# Shaping a minibinder against a DUF4359 protein

The target was a DUF4359 domain-containing protein from Rhodothermus.

Target sequence: MRIGLVLLLTVAGVLYLYNPKPRAFEEYVRNRAAEHLQQELGSSAVGRAFADAGADLAAVLARKAARRDNYYLWSIYTVDPDGDDGEKDYWRFLGIGGQFFLIERPVR

Starting binder: MEEEEEEEEEEKIREKLLEKLLDFPLEDLIDVKRKMYKIAKKTAKEGGSPTASILKIILEKLLELFDELYEIKKKEEEEEEE

The two are predicted to dock like this:
């Protein structure tokens, strides 16, 4: 029986198709920022305007500060959001199956 | 080069925010500043989360934009009182 081979090829094919692209990471960051900002600011029209701007800024940050290492079935996104020099704050996300998981925190 | 593209995108966001908010009274702007400061304190306590770190940076930029907008509205009010 070659059921194991079929399962392996099927899993590999699915992971290849759902390997998240840079635009998906931008949307992930934008959506997370929007969720937090809307929860706290979204009760007023002024607050919603700031939350919207904050989400857009988060997407810009993710686009400009994130680097993608593509491993075909998954990707690693490294974010250095600090515009100040001297800080060595890196976050690394595993992008797999259309989802993102934190895998490395800043040392300090 | 990348800094130039980032600066243009941030400037567009700044302009959009200013357009939306110049019509609102200062009292509403001050209330939102208080809420943003509260979020910044909560985010500092949650440090280490990827969402918290990104929010800290975004909130700092939003507070800078707020201060700029606040000064613009204060000048407009002073001109109207003449």
């Amino acid at each position: 029986m070659r059921i194991g081979l079929v399962l392996l090829l099927t899993v590999a094919g699915v992971l290849y198709l759902y390997n998240p692209k840079p635009r998906a990471f931008e949307e992930y960051v934008r959506n997370r920022a929007a969720e937090h900002l809307q929860q706290e600011l979204g009760s007023s029209a002024v607050g919603r305007a700031f939350a919207d701007a904050g989400a857009d800024l988060a997407a810009v940050l993710a686009r400009k500060a994130a680097r993608r290492d593509n491993y075909y079935l998954w990707s690693i996104y490294t974010v250095d959001p600090d515009g100040d020099d001297g800080e060595k704050d890196y976050w690394r996300f595993l992008g797999i199956g259309g989802q993102f998981f934190l895998i490395e925190r800043p040392v300090r | 080069m990348e800094e130039e593209e980032e600066e243009e995108e941030e400037e567009k966001i700044r302009e959009k925010l200013l357009e939306k908010l110049l019509d609102f009274p200062l009292e509403d702007l001050i209330d939102v500043k208080r809420k943003m400061y509260k979020i910044a304190k909560k985010t500092a306590k949650e440090g280490g989360s990827p969402t918290a770190s990104i929010l800290k940076i975004i909130l700092e930029k939003l507070l800078e934009l707020f201060d700029e907008l606040y000064e613009i509205k204060k000048k407009e009010e002073e001109e109207e009182e003449e």

The structures and binding effects described here, however plausible, were computed rather than measured.

## The target's helical face

The first variant changed binder leucine 55 to asparagine, leaving predicted binding about the same. Leu55, in the third helix, had touched target Ala33, His36 and Leu37, whereas asparagine kept only His36. The lost contacts apparently mattered little, and the starting design remained the parent.

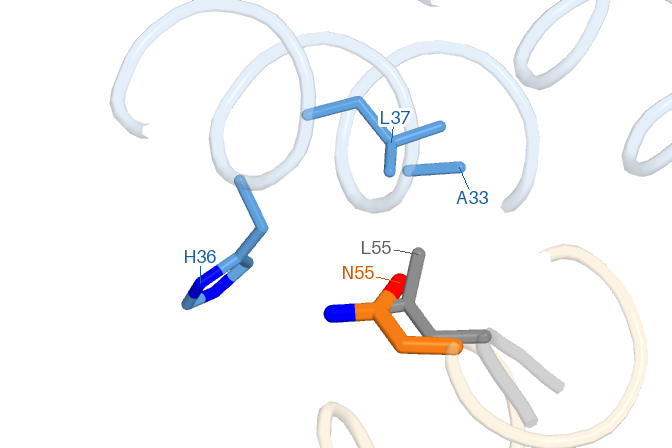
Leucine 55 (gray) to asparagine (orange), beside target Ala33, His36 and Leu37 (blue). Each close-up shows one of several predicted models, with close polar atoms joined by dashes; the text counts only contacts that most of the models share.

Changing lysines 16 and 20 to tyrosine, aspartate 28 to phenylalanine and isoleucine 54 to valine was expected to reduce affinity. In the parent, Lys16 formed a salt bridge with target Asp56, while Asp28 and Ile54 met target Val46 and Val29, respectively. Tyrosine could not preserve that charge pair, but without a reliable bound structure the cause stayed unclear.

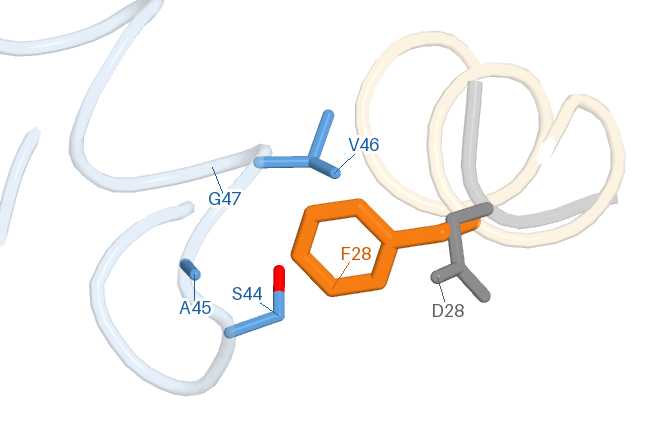
Aspartate 28 to phenylalanine, overlaid on the parent's pose near target Ala45 and Val46.

A variant with lysine 35 to aspartate, proline 50 to phenylalanine, isoleucine 58 to leucine and leucine 62 to asparagine was less likely to bind, by the model, and its placement was uncertain. Binder Leu62 had covered target Phe50, Ala53, Gly54 and Leu57, so polar asparagine may have suited this nonpolar patch poorly.

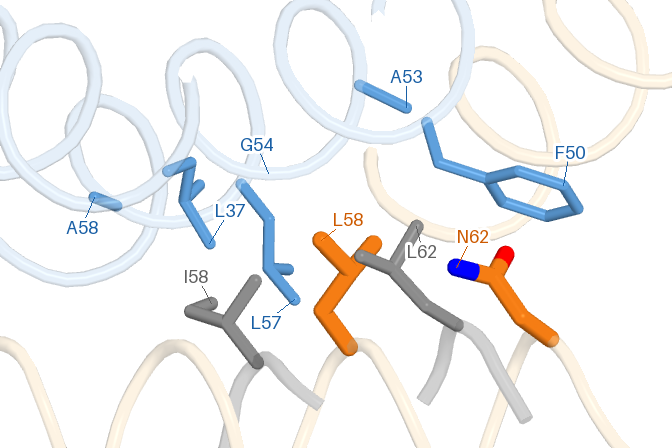
Isoleucine 58 to leucine and leucine 62 to asparagine, near target Phe50, Gly54 and Leu57.

Together, glutamate 2 to arginine, isoleucine 13 to alanine, leucine 29 to glutamate and methionine 36 to glutamine were predicted to weaken binding. Binder Ile13 had rested against target Ala53, Asp56 and Leu57, and binder Met36 against target Leu41 and Phe50. No dependable complex emerged, perhaps because so much hydrophobic surface was removed.

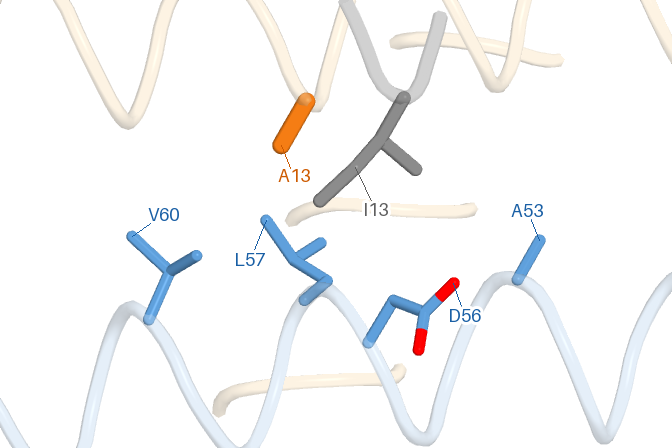
Isoleucine 13 to alanine, near target Ala53, Asp56 and Leu57.

Changing leucine 55 to phenylalanine made little difference to expected affinity. Like asparagine, the ring kept only target His36, suggesting that this position tolerated quite different side chains. The starting design was still the parent.

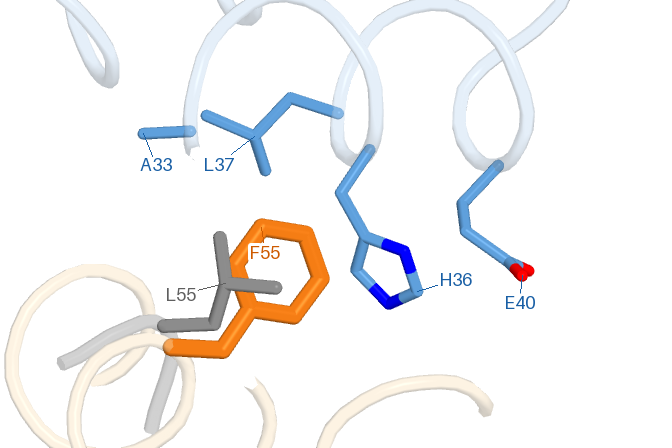
Leucine 55 to phenylalanine, beside target Ala33, His36 and Leu37.

Pairing threonine 51 to methionine with phenylalanine 66 to tyrosine was predicted to strengthen binding, and this variant became the parent. Threonine had touched only target His36, while the longer methionine also reached Arg32 and Ala33. Tyrosine kept the contact with target Phe50, and binder Lys38 gained a salt bridge to target Glu40. Methionine's reach offered a plausible explanation, although neither change was tested alone.

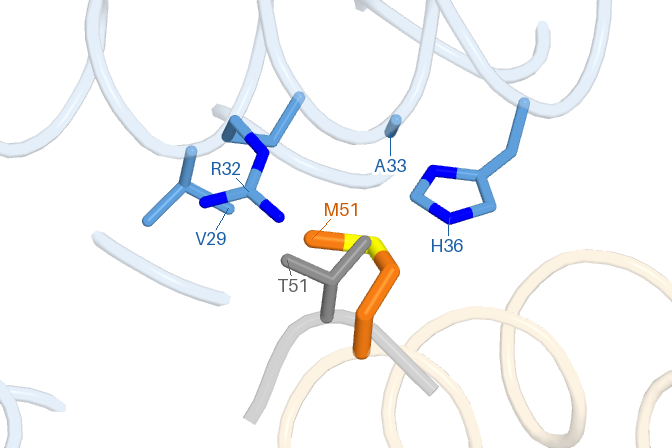
Threonine 51 to methionine, beside target Arg32, Ala33 and His36.

Combining glutamate 5 to glutamine, leucine 55 to proline, isoleucine 57 to valine and lysine 61 to serine was expected to reduce affinity sharply. The parent's Leu55, Ile57 and Lys61 all touched the target, but the variant could not be placed reliably. Proline, which lacks the backbone hydrogen needed for helical hydrogen bonding, may have disrupted the third helix.

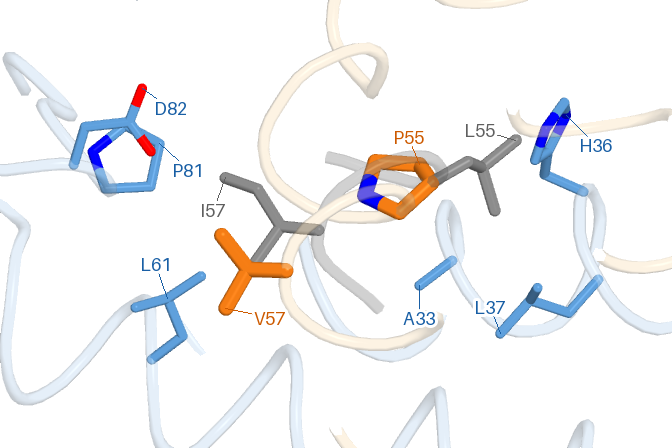
Leucine 55 to proline and isoleucine 57 to valine, near target His36, Leu37, Leu61 and Pro81.

With glutamate 10 to valine and glutamate 79 to alanine, predicted binding was essentially unchanged, and the parent was kept. Valine met target Leu57 as glutamate had, and position 79 made no consistent contact in either form.

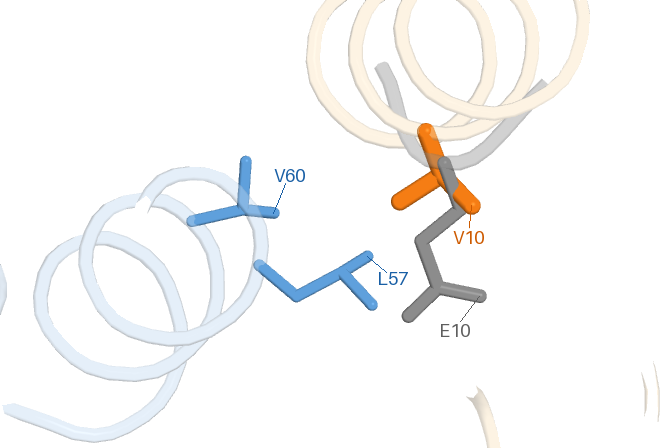
Glutamate 10 to valine, near target Leu57 and Val60.

## The target's strands and neighboring helices

Changing methionine 1 to serine, glutamate 6 to tyrosine, proline 50 to leucine and leucine 62 to methionine was expected to enhance affinity, and all four were carried forward. Binder Leu50 kept target Trp91 and Phe93 while trading Leu102 for Val79 and Pro81. Binder Met62 kept target Gly54 and exchanged Ala53 and Leu57 for Leu37 and Phe50. Tyr6 retained target Val60 and Lys64, and Ser1 made no lasting contact. Better hydrophobic fit at positions 50 and 62 may have contributed.

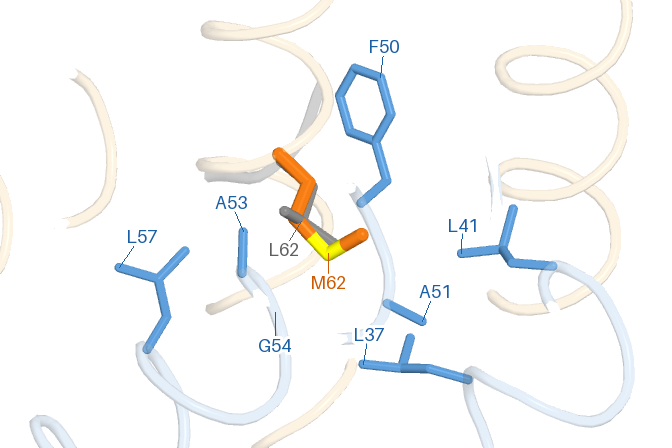
Leucine 62 to methionine, near target Leu37, Phe50 and Gly54.

A variant carrying tyrosine 6 to tryptophan, lysine 38 to leucine, glutamate 46 to alanine and isoleucine 54 to arginine was far less likely to bind, by the model. Binder Ile54 had nestled against target Ala58 and Leu61, where a charge would probably be costly, and Leu38 could not keep the salt bridge to target Glu40. There was no trustworthy complex to confirm either explanation.

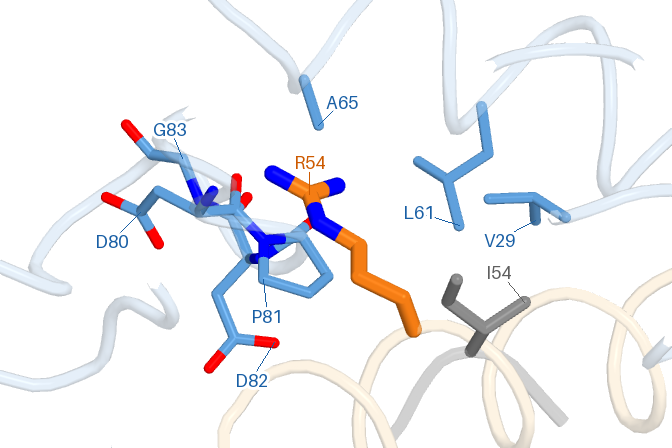
Isoleucine 54 to arginine, overlaid on the parent's pose near target Val29, Leu61 and Pro81.

On its own, leucine 29 to proline was predicted to weaken binding greatly. Leucine had touched target Phe50, and the variant had no convincing bound arrangement. Proline probably distorted the binder's second helix as well as removing that packing.

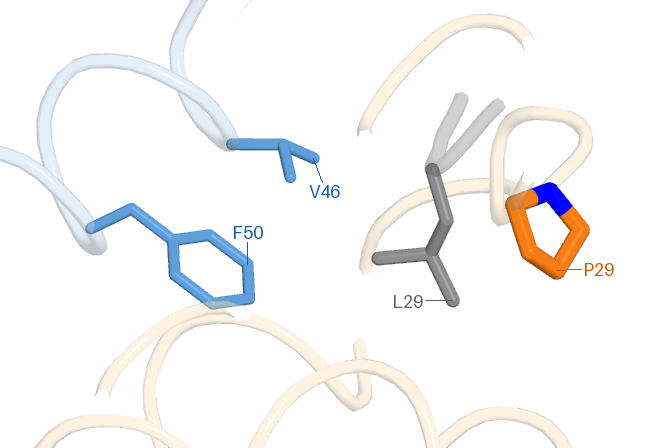
Leucine 29 to proline, overlaid on the parent's pose near target Val46 and Phe50.

Isoleucine 39 to phenylalanine with isoleucine 58 to leucine was expected to reduce affinity. Binder Phe39 gained target His36 but lost Leu41, binder Leu58 lost target Gly54, and the salt bridge to target Glu40 disappeared. Both positions stayed hydrophobic, suggesting that shape also mattered.

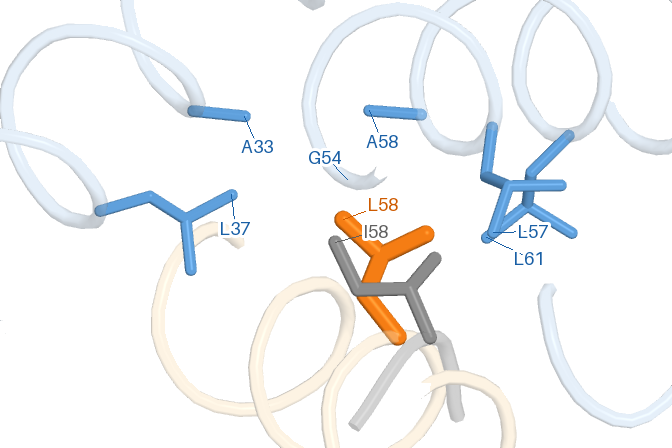
Isoleucine 58 to leucine, near target Gly54, Leu57 and Ala58.

Changing leucine 55 to glutamate and isoleucine 58 to proline made binding much less likely, by the model. Glutamate kept leucine's partners and added a hydrogen bond to target His36, while proline lost target Gly54. The bridge to target Glu40 also broke. These shifts seemed modest for so large an effect, pointing to helix strain or a partly buried charge.

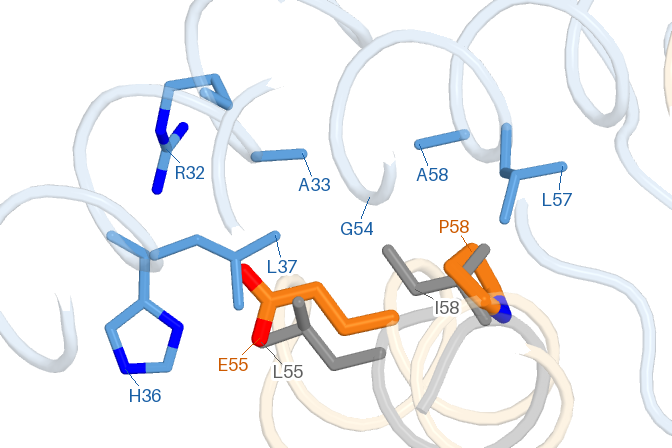
Leucine 55 to glutamate and isoleucine 58 to proline, near target His36, Leu37 and Leu57.

The single change of serine 53 to valine was predicted to strengthen binding, giving a new parent. Serine had only grazed target Pro81 and Trp91, whereas valine packed against both. Its branched, nonpolar side chain probably covered those rings better than a small hydroxyl-bearing one.

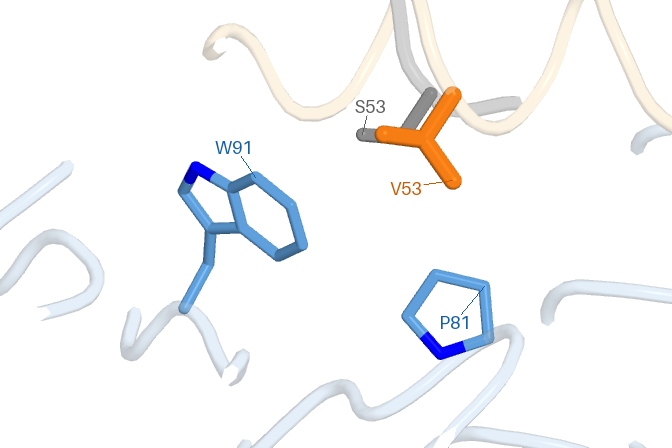
Serine 53 to valine, beside target Pro81 and Trp91.

## The surface around target Arg32

Together, glutamate 9 to glutamine, valine 32 to methionine, methionine 51 to aspartate and isoleucine 58 to leucine were expected to reduce affinity greatly. Binder Gln9 replaced a salt bridge to target Arg63 with a hydrogen bond. Binder Asp51 formed a salt bridge with target Arg32 but lost Ala33, and binder Leu58 traded target Ala58 for Leu37. Neither the new charge pair nor the wider reach of binder Met32 appeared to offset the losses.

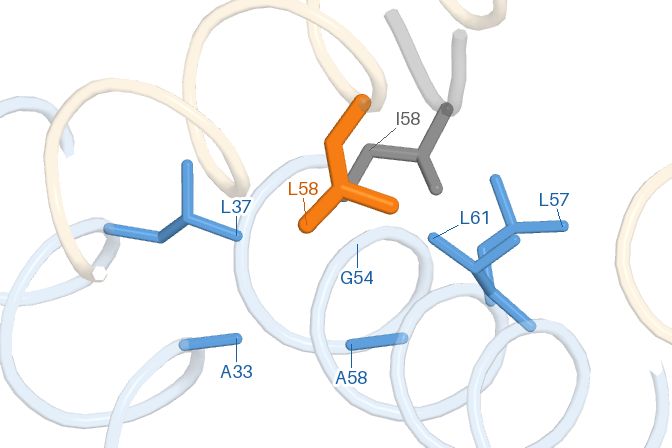
Isoleucine 58 to leucine, near target Leu37, Gly54 and Ala58.

Changing tyrosine 6 to phenylalanine, leucine 17 to isoleucine, lysine 42 to leucine and methionine 51 to phenylalanine was predicted to weaken binding severely. Binder Phe6 lost target Val60 and Arg63, and binder Ile17 lost target Ala49 and Phe50. Binder Phe51 shifted from target Ala33 and His36 toward Tyr28 and Val29. Either that shift or sparser packing along the first helix could have been responsible.

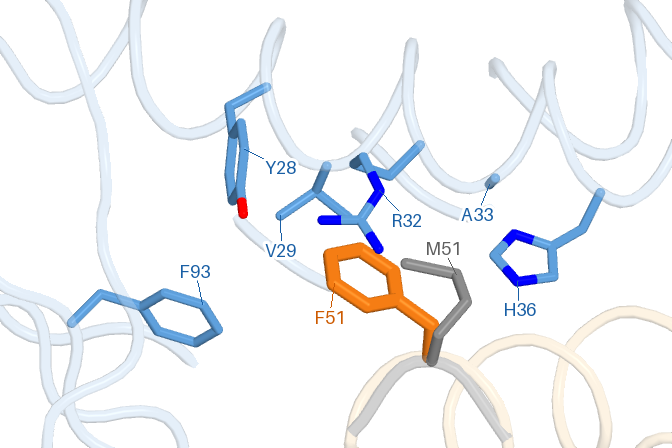
Methionine 51 to phenylalanine, near target Tyr28, Val29 and Arg32.

Leucine 50 to glutamate left the design less likely to bind, by the model. Glutamate made a salt bridge to target Arg32 and a hydrogen bond to target Tyr28, but abandoned target Val79, Pro81, Trp91 and Phe93. Covering that hydrophobic patch seemed to be worth more than the new polar bonds.

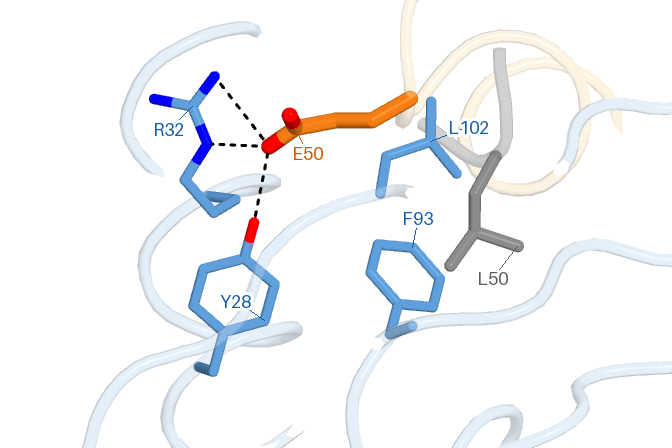
Leucine 50 to glutamate, with the parent overlaid on the new pose near target Tyr28, Arg32 and Phe93.

## The whole interface

The best design was the parent that introduced Val53, which also carried Ser1, Tyr6, Leu50, Met51, Met62 and Tyr66. It was predicted to bind far more strongly than the starting design.

Final binder: SEEEEYEEEEEKIREKLLEKLLDFPLEDLIDVKRKMYKIAKKTAKEGGSLMAVILKIILEKMLELYDELYEIKKKEEEEEEE

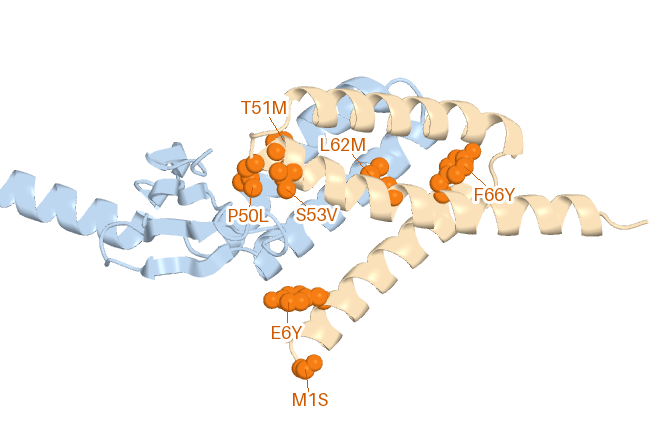
The final complex, with the target pale blue, the binder pale orange and the changed side chains as orange spheres.

The predictions favored broad, well-fitted hydrophobic coverage. Binder Leu50 and Val53 covered the patch around target Pro81 and Trp91, and single changes supported nonpolar side chains at both positions. Binder Ile13, Leu17, Ile39, Ile54 and Ile58 supplied aliphatic packing on the target's helices, with flexible methionines at 51 and 62, although these preferences rested on combined changes. Binder Glu9 and Lys38 supplied complementary charges for target Arg63 and Glu40, while position 55 tolerated asparagine or phenylalanine.

The predictions disfavored proline within the second and third helices at positions 29, 55 and 58, though only the first was tested alone. They also argued against trading hydrophobic packing for charge, even when a new salt bridge formed.